Scientist: The target is ribonuclease HII from Thermoprotei: MIGRKHLSLILGIDEAGKGPVIGNMFVAGVVIDKADIVKLKHLGVRDSKLLSQYMREAYYSVIKKVAKKIYVKEVGVEEIDRRNINKILADKYVEIVKEALRDFENIEEIVIDLPSMSPEKLKSRIRLLNFCGKIVTEHFADKKYVVVSAASIVAKVYREKHIEALRRIYGDFGSGYPSDEKTISWIKEFYLKNGFLPNIVRKSWKTIKNIAPKEYVKKK

The starting minibinder is: EEEEEEFEREILELKKDFLLVLAKQIIRLRRKIRRSRKNRRRRRRDKKKFRRALRIFKIFYKRFFN

Backbone model:
């Protein structure tokens, strides 16, 4: 069975930046030939949560060379404050699947890291795109499936670049997570000084209800 | 040409590319430290990052080429 020319592709999808109170959210998809997954395993691709920023950037370089295509969707703070975040994620997941199915005829498997959302609804939306292959929607898929680990790394690298760009404009606001005291202090100080919050802050987060109730936005 | 030899060559190139990215990060951190004249807290933090990046490089170099 030498020289098999039929490619068997797998699509992995994950997000970064769902929880932070500062900045955009990113959704990534990675299409890889199943025969090439072993290359990522040889390099030691792992759960991206445990990887340092430096390791993620190095793995991103490898993923770019191995993957057939990488998809990235960016979701701005304004949209995050306006809509249910799980519905936004589901839409972006379906958008990436739709684009990947348009670009490649031989995707046999789609693996998606499943946040808090209905797997049945997401699967049915993907079936409506005339995809007949295997769909895997699992919690913690980035720890189990190398292709999802790759997507997780891509999403996190894009978020890290975005956050660094924001820090150049606004200074060191920490990690952007509500659990980060540096982030909370920065938001408080900005609000006290200016009387408003910058458009990089997710005003629909309950953190903002406590800090700057006049700026807090209720989702409807 | 043997597919296994081509696979091993490709793996070697990916390992080299990985380590090159880590090396570039180490060089950037060194330049950052040199530019951090007055901010002792920032300079100490960047030196800690530099030492960590060096440790990571050595670990992966050993893993890849040992």
């Amino acid at each position: 069975m030498i020289g098999r020319k039929h490619l068997s592709l797998i699509l992995g999808i994950d997000e970064a930046g769902k929880g932070p109170v500062i900045g955009n959210m990113f959704v990534a998809g990675v299409v890889i030939d199943k025969a090439d997954i072993v290359k990522l395993k040889h390099l030691g691709v792992r759960d991206s949560k445990l990887l340092s920023q430096y390791m993620r950037e190095a793995y991103y370089s490898v993923i770019k060379k191995v993957a057939k295509k990488i998809y990235v969707k960016e979701v701005g703070v304004e949209e995050i404050d306006r809509r249910n975040i799980n519905k936004i994620l589901a839409d972006k997941y379906v958008e990436i699947v739709k684009e990947a199915l348009r670009d490649f005829e031989n995707i046999e498997e789609i693996v998606i890291d499943l946040p808090s959302m209905s797997p049945e609804k997401l699967k049915s939306r993907i079936r409506l795109l005339n995809f007949c292959g295997k769909i895997v929607t699992e919690h913690f898929a980035d720890k189990k499936y190398v292709v999802v680990s790759a997507a997780s790394i891509v999403a996190k690298v894009y978020r890290e670049k975005h956050i660094e760009a924001l820090r150049r404009i606004y200074g060191d606001f920490g990690s952007g997570y509500p659990s980060d005291e540096k982030t909370i202090s920065w938001i408080k100080e900005f609000y006290l000084k200016n009387g408003f919050l910058p458009n990089i802050v997710r005003k629909s987060w309950k953190t903002i209800k406590n800090i700057a109730p006049k700026e807090y936005v209720k989702k409807k | 040409e043997e597919e296994e030899e081509e696979f091993e060559r490709e793996i070697l190139e990916l390992k080299k590319d990985f380590l090159l990215v880590l090396a570039k990060q180490i060089i950037r951190l060194r330049r950052k430290i040199r530019r951090s004249r007055k901010n002792r807290r920032r300079r100490r933090r960047d030196k800690k990052k530099f030492r960590r990046a060096l440790r990571i490089f050595k670990i992966f170099y050993k893993r890849f080429f040992n």

The structures and binding effects we discuss are all computed, not measured.

In the first trial, the binder gets tryptophan in place of Glu3 and glutamate in place of Asp17. Is that beneficial for engaging the target?

Colleague: Yes, it is predicted to be beneficial, and this becomes the current lead. Asp17 forms a salt bridge with the target's Lys65. The longer glutamate gives that up but still lies against Lys65, and it reaches the target's Ser61 to make a hydrogen bond. Position 3 has no steady contact before or after. The extra reach at 17 may help, though the swaps are not tested separately.

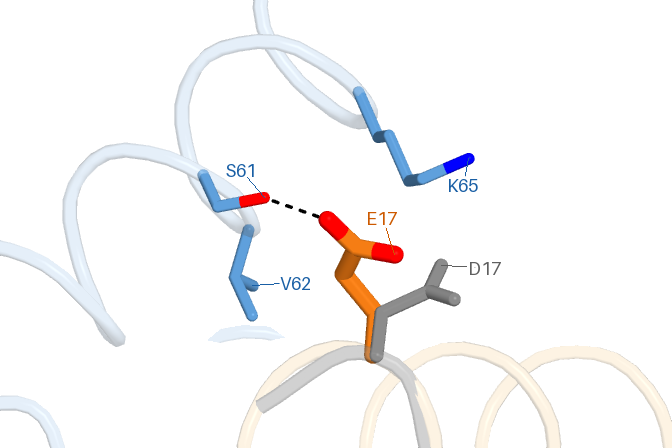
Glutamate (orange) in place of binder Asp17 (gray), with target Ser61, Val62 and Lys65 in blue. Dashes in these pictures mark polar contacts in a single prediction; the text follows the consensus of the predictions, so the two can differ.

Scientist: With aspartate in place of Glu17 and tryptophan in place of Lys49, does the binder become less sticky?

Colleague: Yes, far less sticky in the predictions. Asp17 recovers the salt bridge to the target's Lys65 but leaves Ser61. On the binder's second helix, Trp49 presses against the target's Tyr54, which lysine only grazes. Meanwhile the binder's Leu14, Leu22 and Gln25 each lose a contact, so the bulky ring may be unseating the first helix.

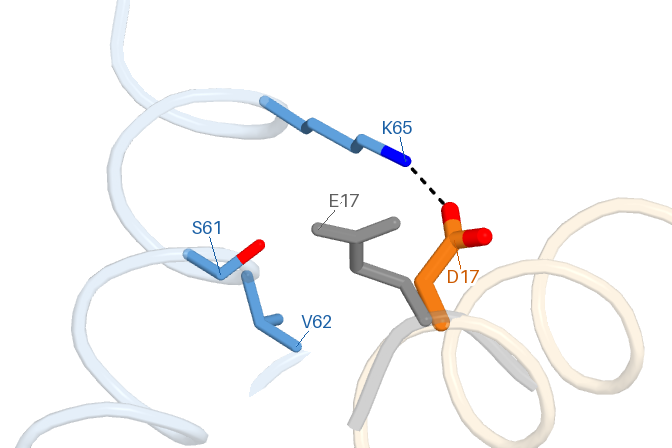
Aspartate in place of binder Glu17, with target Ser61, Val62 and Lys65.

Scientist: Gain, loss or no change from phenylalanine in place of Leu14 and methionine in place of Leu22?

Colleague: A large predicted loss. Leu14 nestles among the target's Leu43, Val62, Val66 and the stems of Lys39 and Lys65. Phenylalanine loses Lys65, and the binder's nearby Phe18 loses the target's Val62. Met22 only brushes the target's Tyr54 and Ala58, where leucine sits firmly. Both swaps stay hydrophobic, so shape is the likely problem.

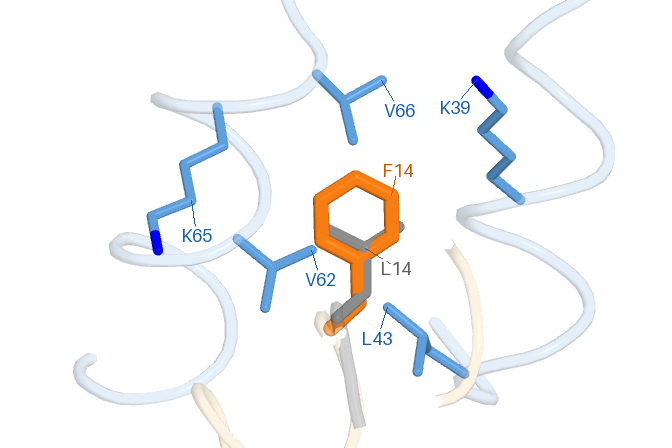
Phenylalanine in place of binder Leu14, with target Lys39, Leu43, Val62, Lys65 and Val66.

Scientist: How would you characterise tyrosine in place of Asp46 with valine in place of Ala53?

Colleague: Improved binding is predicted, so both swaps join Trp3 and Glu17 in the current lead. On the second helix, valine reaches the target's Tyr54, which alanine does not, while the binder's Leu29 lets go of that ring. Neither residue at 46 touches the target steadily. A small hydrophobic branch against the aromatic ring plausibly helps, but Tyr46 could contribute indirectly.

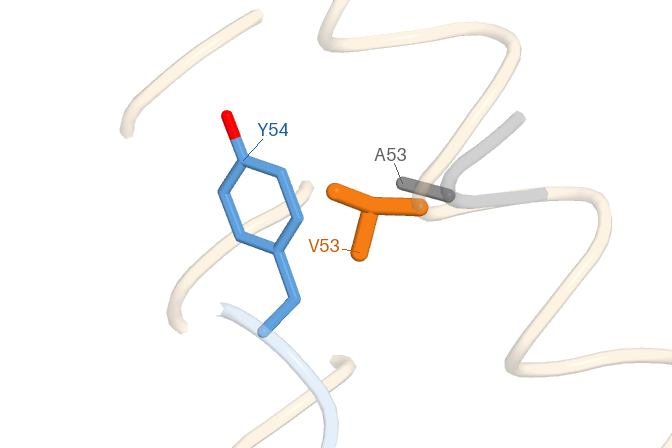
Valine in place of binder Ala53, with target Tyr54.

Scientist: In your view, is valine in place of Ile11 with arginine in place of Lys24 a gain or a loss?

Colleague: Seemingly neither; the prediction is a wash. Ile11 touches the target's Lys39 and His42, and the shorter valine keeps only Lys39. Position 24 stays positive and makes no steady contact. The current lead stands.

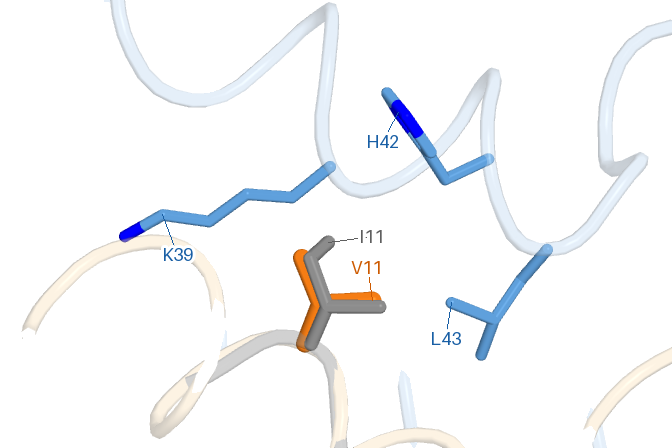
Valine in place of binder Ile11, with target Lys39, His42 and Leu43.

Scientist: Does valine in place of Ile11 strengthen binding when paired with arginine in place of Ile27?

Colleague: No, predicted binding stays about the same. Valine again falls short of the target's His42. Position 27 has no steady hold on the target with either side chain, which may be why it tolerates a charge.

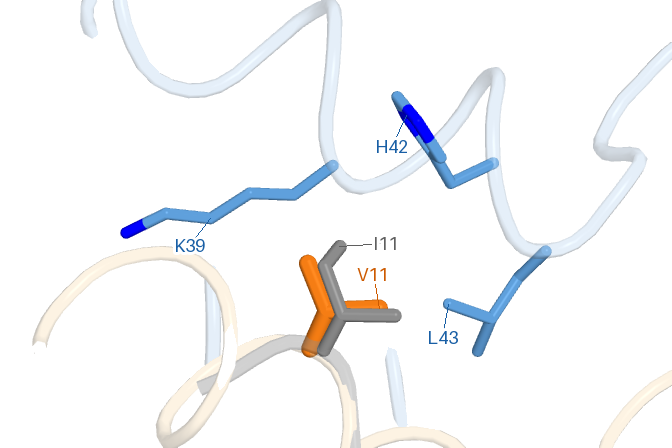
Valine in place of binder Ile11, shown with target Lys39, His42 and Leu43.

Scientist: Is valine in place of Ile11 beneficial alongside phenylalanine in place of Arg52?

Colleague: No, the pair is predicted to be inconsequential. The binder's Phe52 settles against the target's Tyr54 and loop residue Ser52, which arginine only skims, yet brings no net gain. With valine neutral in every pairing, the contact from Ile11 to the target's His42 looks dispensable. The current lead keeps isoleucine.

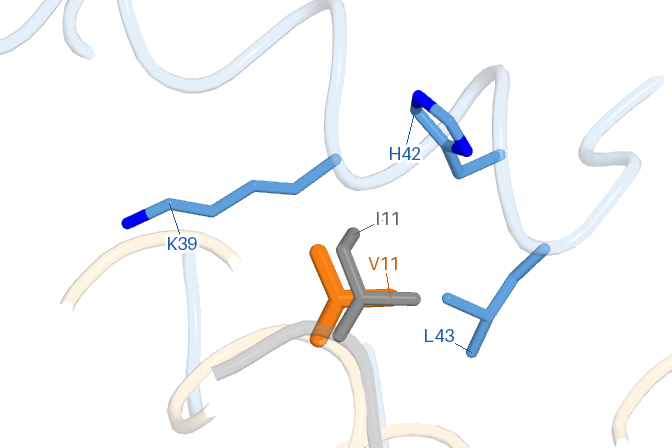
Target Lys39, His42 and Leu43 beside valine in place of binder Ile11.

Scientist: With glycine in place of Glu5 and tyrosine in place of Phe50, is the binder less sticky?

Colleague: No, it is modelled as about equally sticky. Neither position has a steady target contact before or after. Glycine tends to loosen helices, but no cost shows this close to the chain's start.

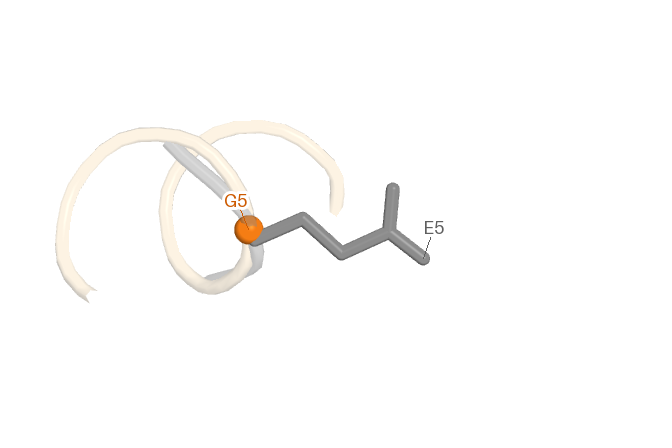
Glycine in place of binder Glu5, with no target residue close enough to draw.

Scientist: Gain, loss or no change from tyrosine in place of Phe60 and methionine in place of Phe64?

Colleague: A predicted loss. Tyr60 keeps phenylalanine's contact with the target's Met55, but Met64 fails to hold the target's Leu43 as Phe64 does. The binder's Leu22 also slips off the target's Tyr54, while its Lys49 moves in. Losing the ring against Leu43 is a plausible cause, though the new hydroxyl at 60 may matter too.

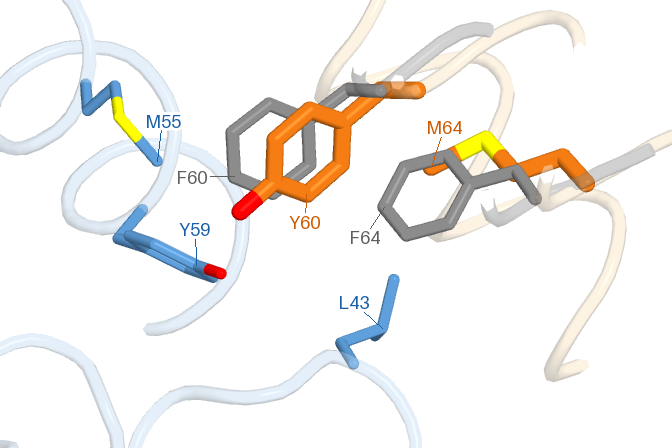
Tyrosine in place of binder Phe60 and methionine in place of Phe64, with target Leu43, Met55 and Tyr59.

Scientist: Characterise the outcome of aspartate in place of Glu13 and leucine in place of Glu17.

Colleague: Essentially unchanged binding, as computed. Position 13 has no steady contact either way. Leu17 cannot make glutamate's hydrogen bond to the target's Ser61, but still rests against Ser61 and Lys65. That suggests covering those residues matters more than the bond or the charge. Glu17 stays in the current lead.

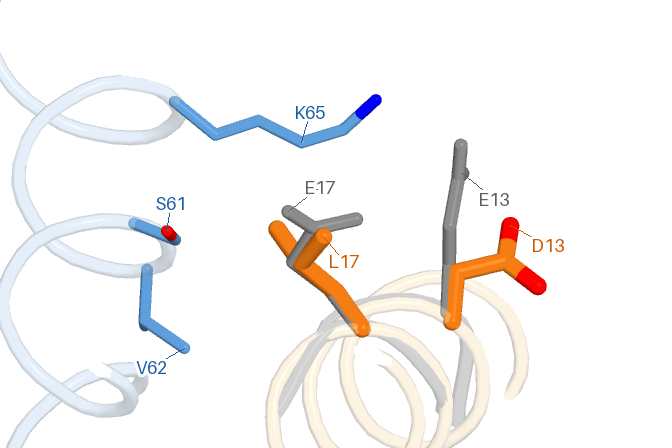
Leucine in place of binder Glu17 and aspartate in place of Glu13, with target Ser61, Val62 and Lys65.

Scientist: Would you call isoleucine in place of Leu14 with leucine in place of Val21 a gain or a loss?

Colleague: Seemingly a large loss, and the prediction cannot place the binder with confidence. In the current lead, Leu14 fills the patch around the target's Leu43, Val62 and Val66, and Val21 lies against the target's Glu57 and Ala58. Isoleucine branches closer to the backbone and leucine is bigger than valine, so either might fit poorly, but there are no reliable new contacts to check.

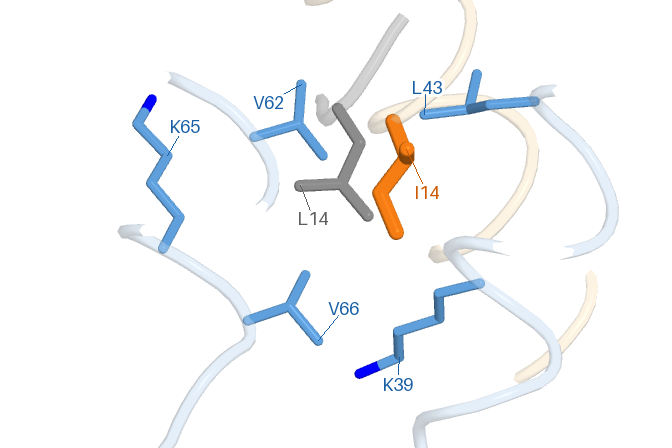
Isoleucine in place of binder Leu14, with target Lys39, Leu43, Val62, Lys65 and Val66.

Scientist: Does leucine in place of Phe18 with valine in place of Arg52 strengthen binding?

Colleague: No, predicted binding gets weaker. Leu18 keeps phenylalanine's contacts with the target's Ala58, Tyr59 and Val62, and adds Met55. Val52 loses arginine's light touch on the target's Ser52 and Tyr54, and the binder's Leu22 shifts from Tyr54 to Met55. The contacts give no clear explanation, though a broad ring may fill the space at 18 better.

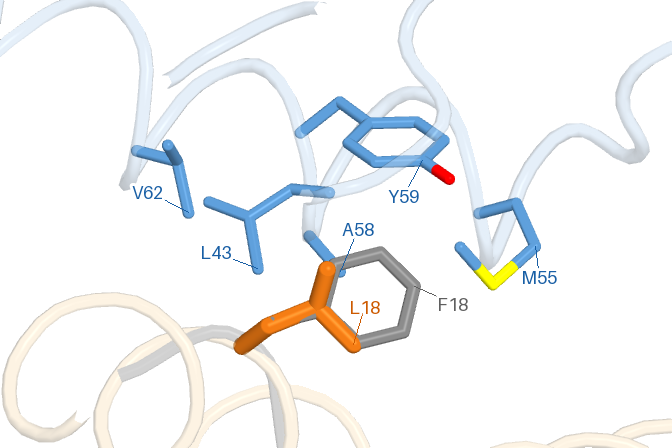
Leucine in place of binder Phe18, with target Leu43, Met55, Ala58, Tyr59 and Val62.

Scientist: Can valine in place of Gln25 with leucine in place of Phe64 be regarded as beneficial?

Colleague: No, it is predicted to be highly detrimental. Gln25 hydrogen-bonds to the target's Glu57 and the backbone of Tyr54. Valine still touches Tyr54 but can make neither bond. Leu64 loses the target's Leu43, as methionine does, and the binder's Leu22 and Phe60 come away from Tyr54 and Met55 respectively. Some contacts form elsewhere, apparently without making up the difference.

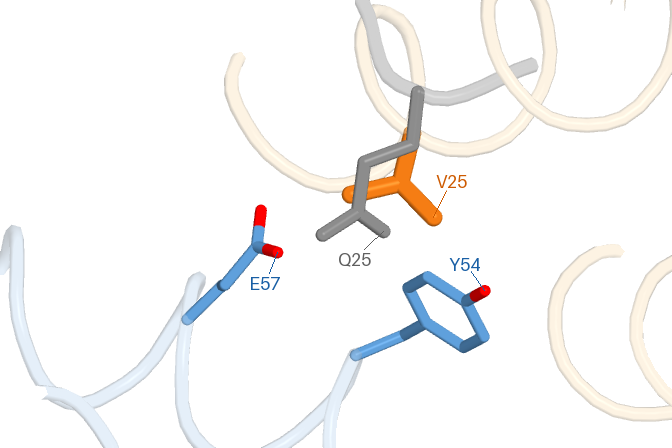
Valine in place of binder Gln25, with target Tyr54 and Glu57.

Scientist: Is the binder less sticky with glutamine in place of Glu10 and leucine in place of Arg52?

Colleague: No, about equally sticky by prediction. Gln10 trades a salt bridge with the target's Lys39 for a hydrogen bond, so a neutral polar partner seems sufficient. Leu52 meets the target's Tyr54 more firmly than arginine does, with no net benefit, much like phenylalanine.

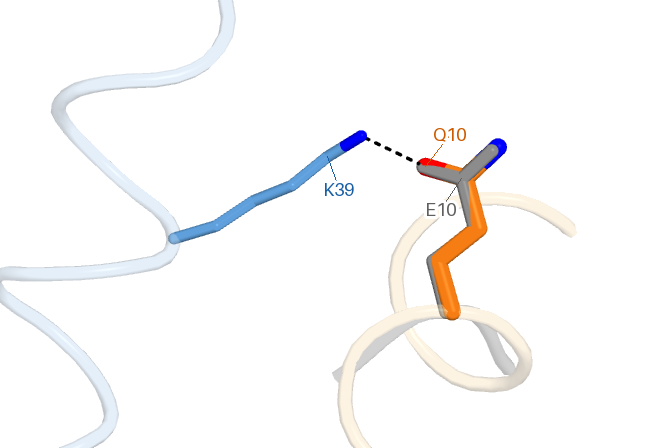
Glutamine in place of binder Glu10, with target Lys39.

Scientist: Gain, loss or no change from aspartate in place of Phe7 and tyrosine in place of Val53?

Colleague: A large computed loss. Phe7 covers the target's Val38 and Lys39. Aspartate gains a salt bridge to Lys39 but abandons Val38, which the binder's Trp3 now touches. Tyr53 still meets the target's Tyr54, but the binder's Leu22 and Gln25 lose hold of it. Removing a hydrophobic cover, crowding Tyr54, or both could be responsible.

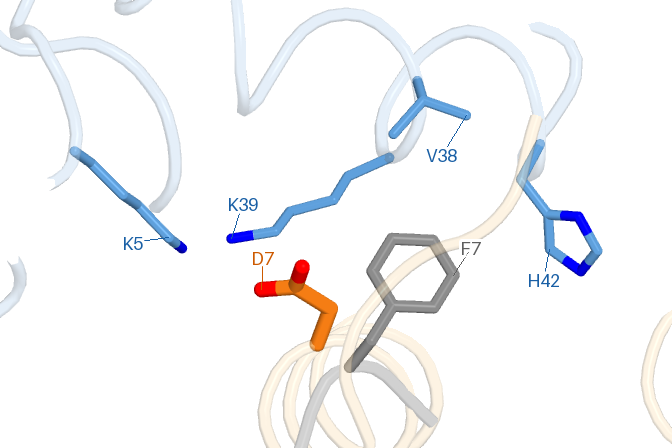
Aspartate in place of binder Phe7, with target Lys5, Val38, Lys39 and His42.

Scientist: What is the outcome of lysine in place of Gln25 and methionine in place of Phe60?

Colleague: Predicted binding is about unchanged. Lys25 gives up glutamine's hydrogen bonds, but lies along the target's Tyr54 and forms a salt bridge with Glu57, which may compensate. Met60 keeps the contact with the target's Met55, so a ring seems optional there. The current lead stays.

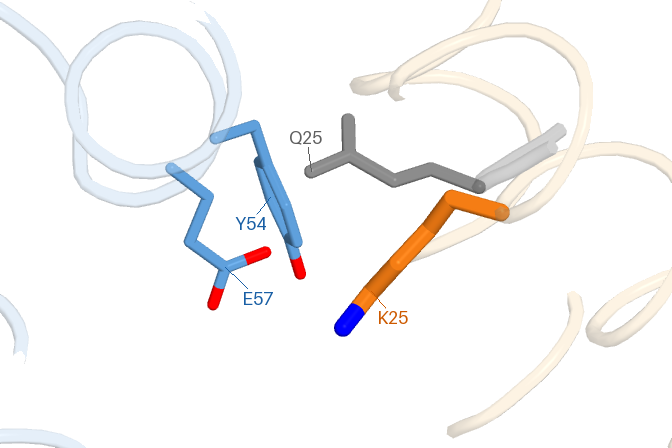
Lysine in place of binder Gln25, with target Tyr54 and Glu57.

Scientist: Is asparagine in place of Val21 with aspartate in place of Gln25 a gain or a loss?

Colleague: Seemingly a large loss, going by the prediction. Asn21 keeps the target's Ala58 and hydrogen-bonds to Ser61, but loses valine's contact with Glu57. Asp25 still touches the target's Tyr54, yet loses both hydrogen bonds and puts a negative charge beside Glu57. Repulsion is a likely contributor, and a polar group against Ala58 may add to it.

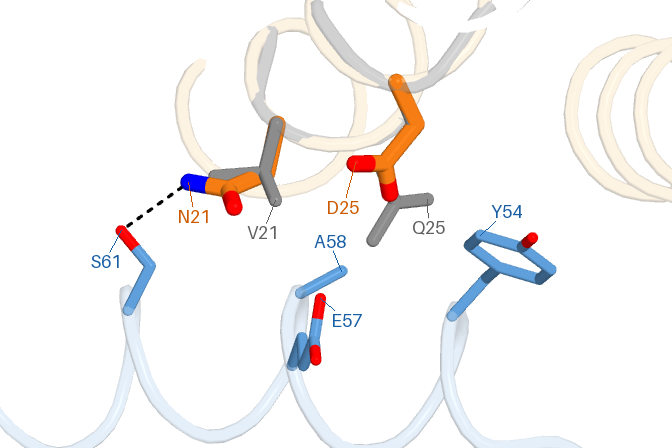
Asparagine in place of binder Val21 and aspartate in place of Gln25, with target Tyr54, Glu57, Ala58 and Ser61.

Scientist: Which design comes out best overall?

Colleague: The one from the fourth trial, carrying Trp3, Glu17, Tyr46 and Val53. It is predicted to bind far better than the starting design, with a confidently modelled interface.

Its sequence is: EEWEEEFEREILELKKEFLLVLAKQIIRLRRKIRRSRKNRRRRRRYKKKFRRVLRIFKIFYKRFFN

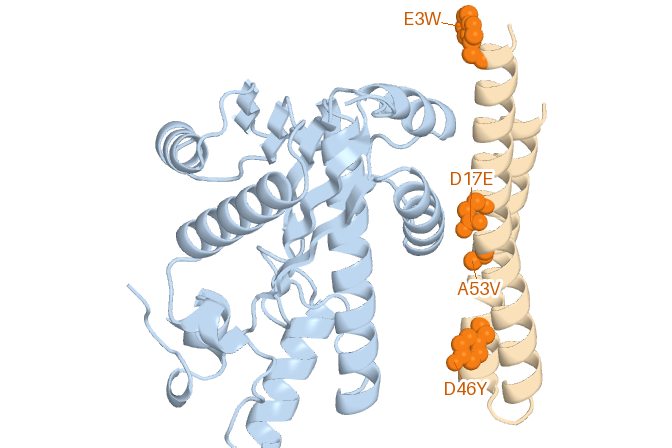
The final complex, with the target pale blue, the binder pale orange and side chains that differ from the start as orange spheres.

Scientist: So what does this target want from a binder?

Colleague: The predictions favor a closely fitted hydrophobic face, though paired swaps leave each position's share uncertain. On the binder's first helix, that means Phe7 over the target's Val38, Leu14 among Leu43, Val62 and Val66, Phe18 against Ala58, Tyr59 and Val62, and Val21 and Leu22 around Ala58. On the second, they favor a compact valine at 53 against the target's Tyr54, phenylalanine or methionine at 60 against Met55, and phenylalanine at 64 against Leu43.

Binder position 25 does best with a long partner for the target's Glu57, either glutamine or lysine. Position 17 suits glutamate or leucine, which reach both Ser61 and Lys65. Position 10 accepts glutamate or glutamine beside Lys39, and 11 accepts isoleucine or valine.

The predictions argue against reshaping Leu14, dropping the rings at 7, 18 or 64, putting large aromatics at 49 or 53, and placing valine or aspartate at 25. They also give no reason to trade a snug hydrophobic contact for an extra salt bridge.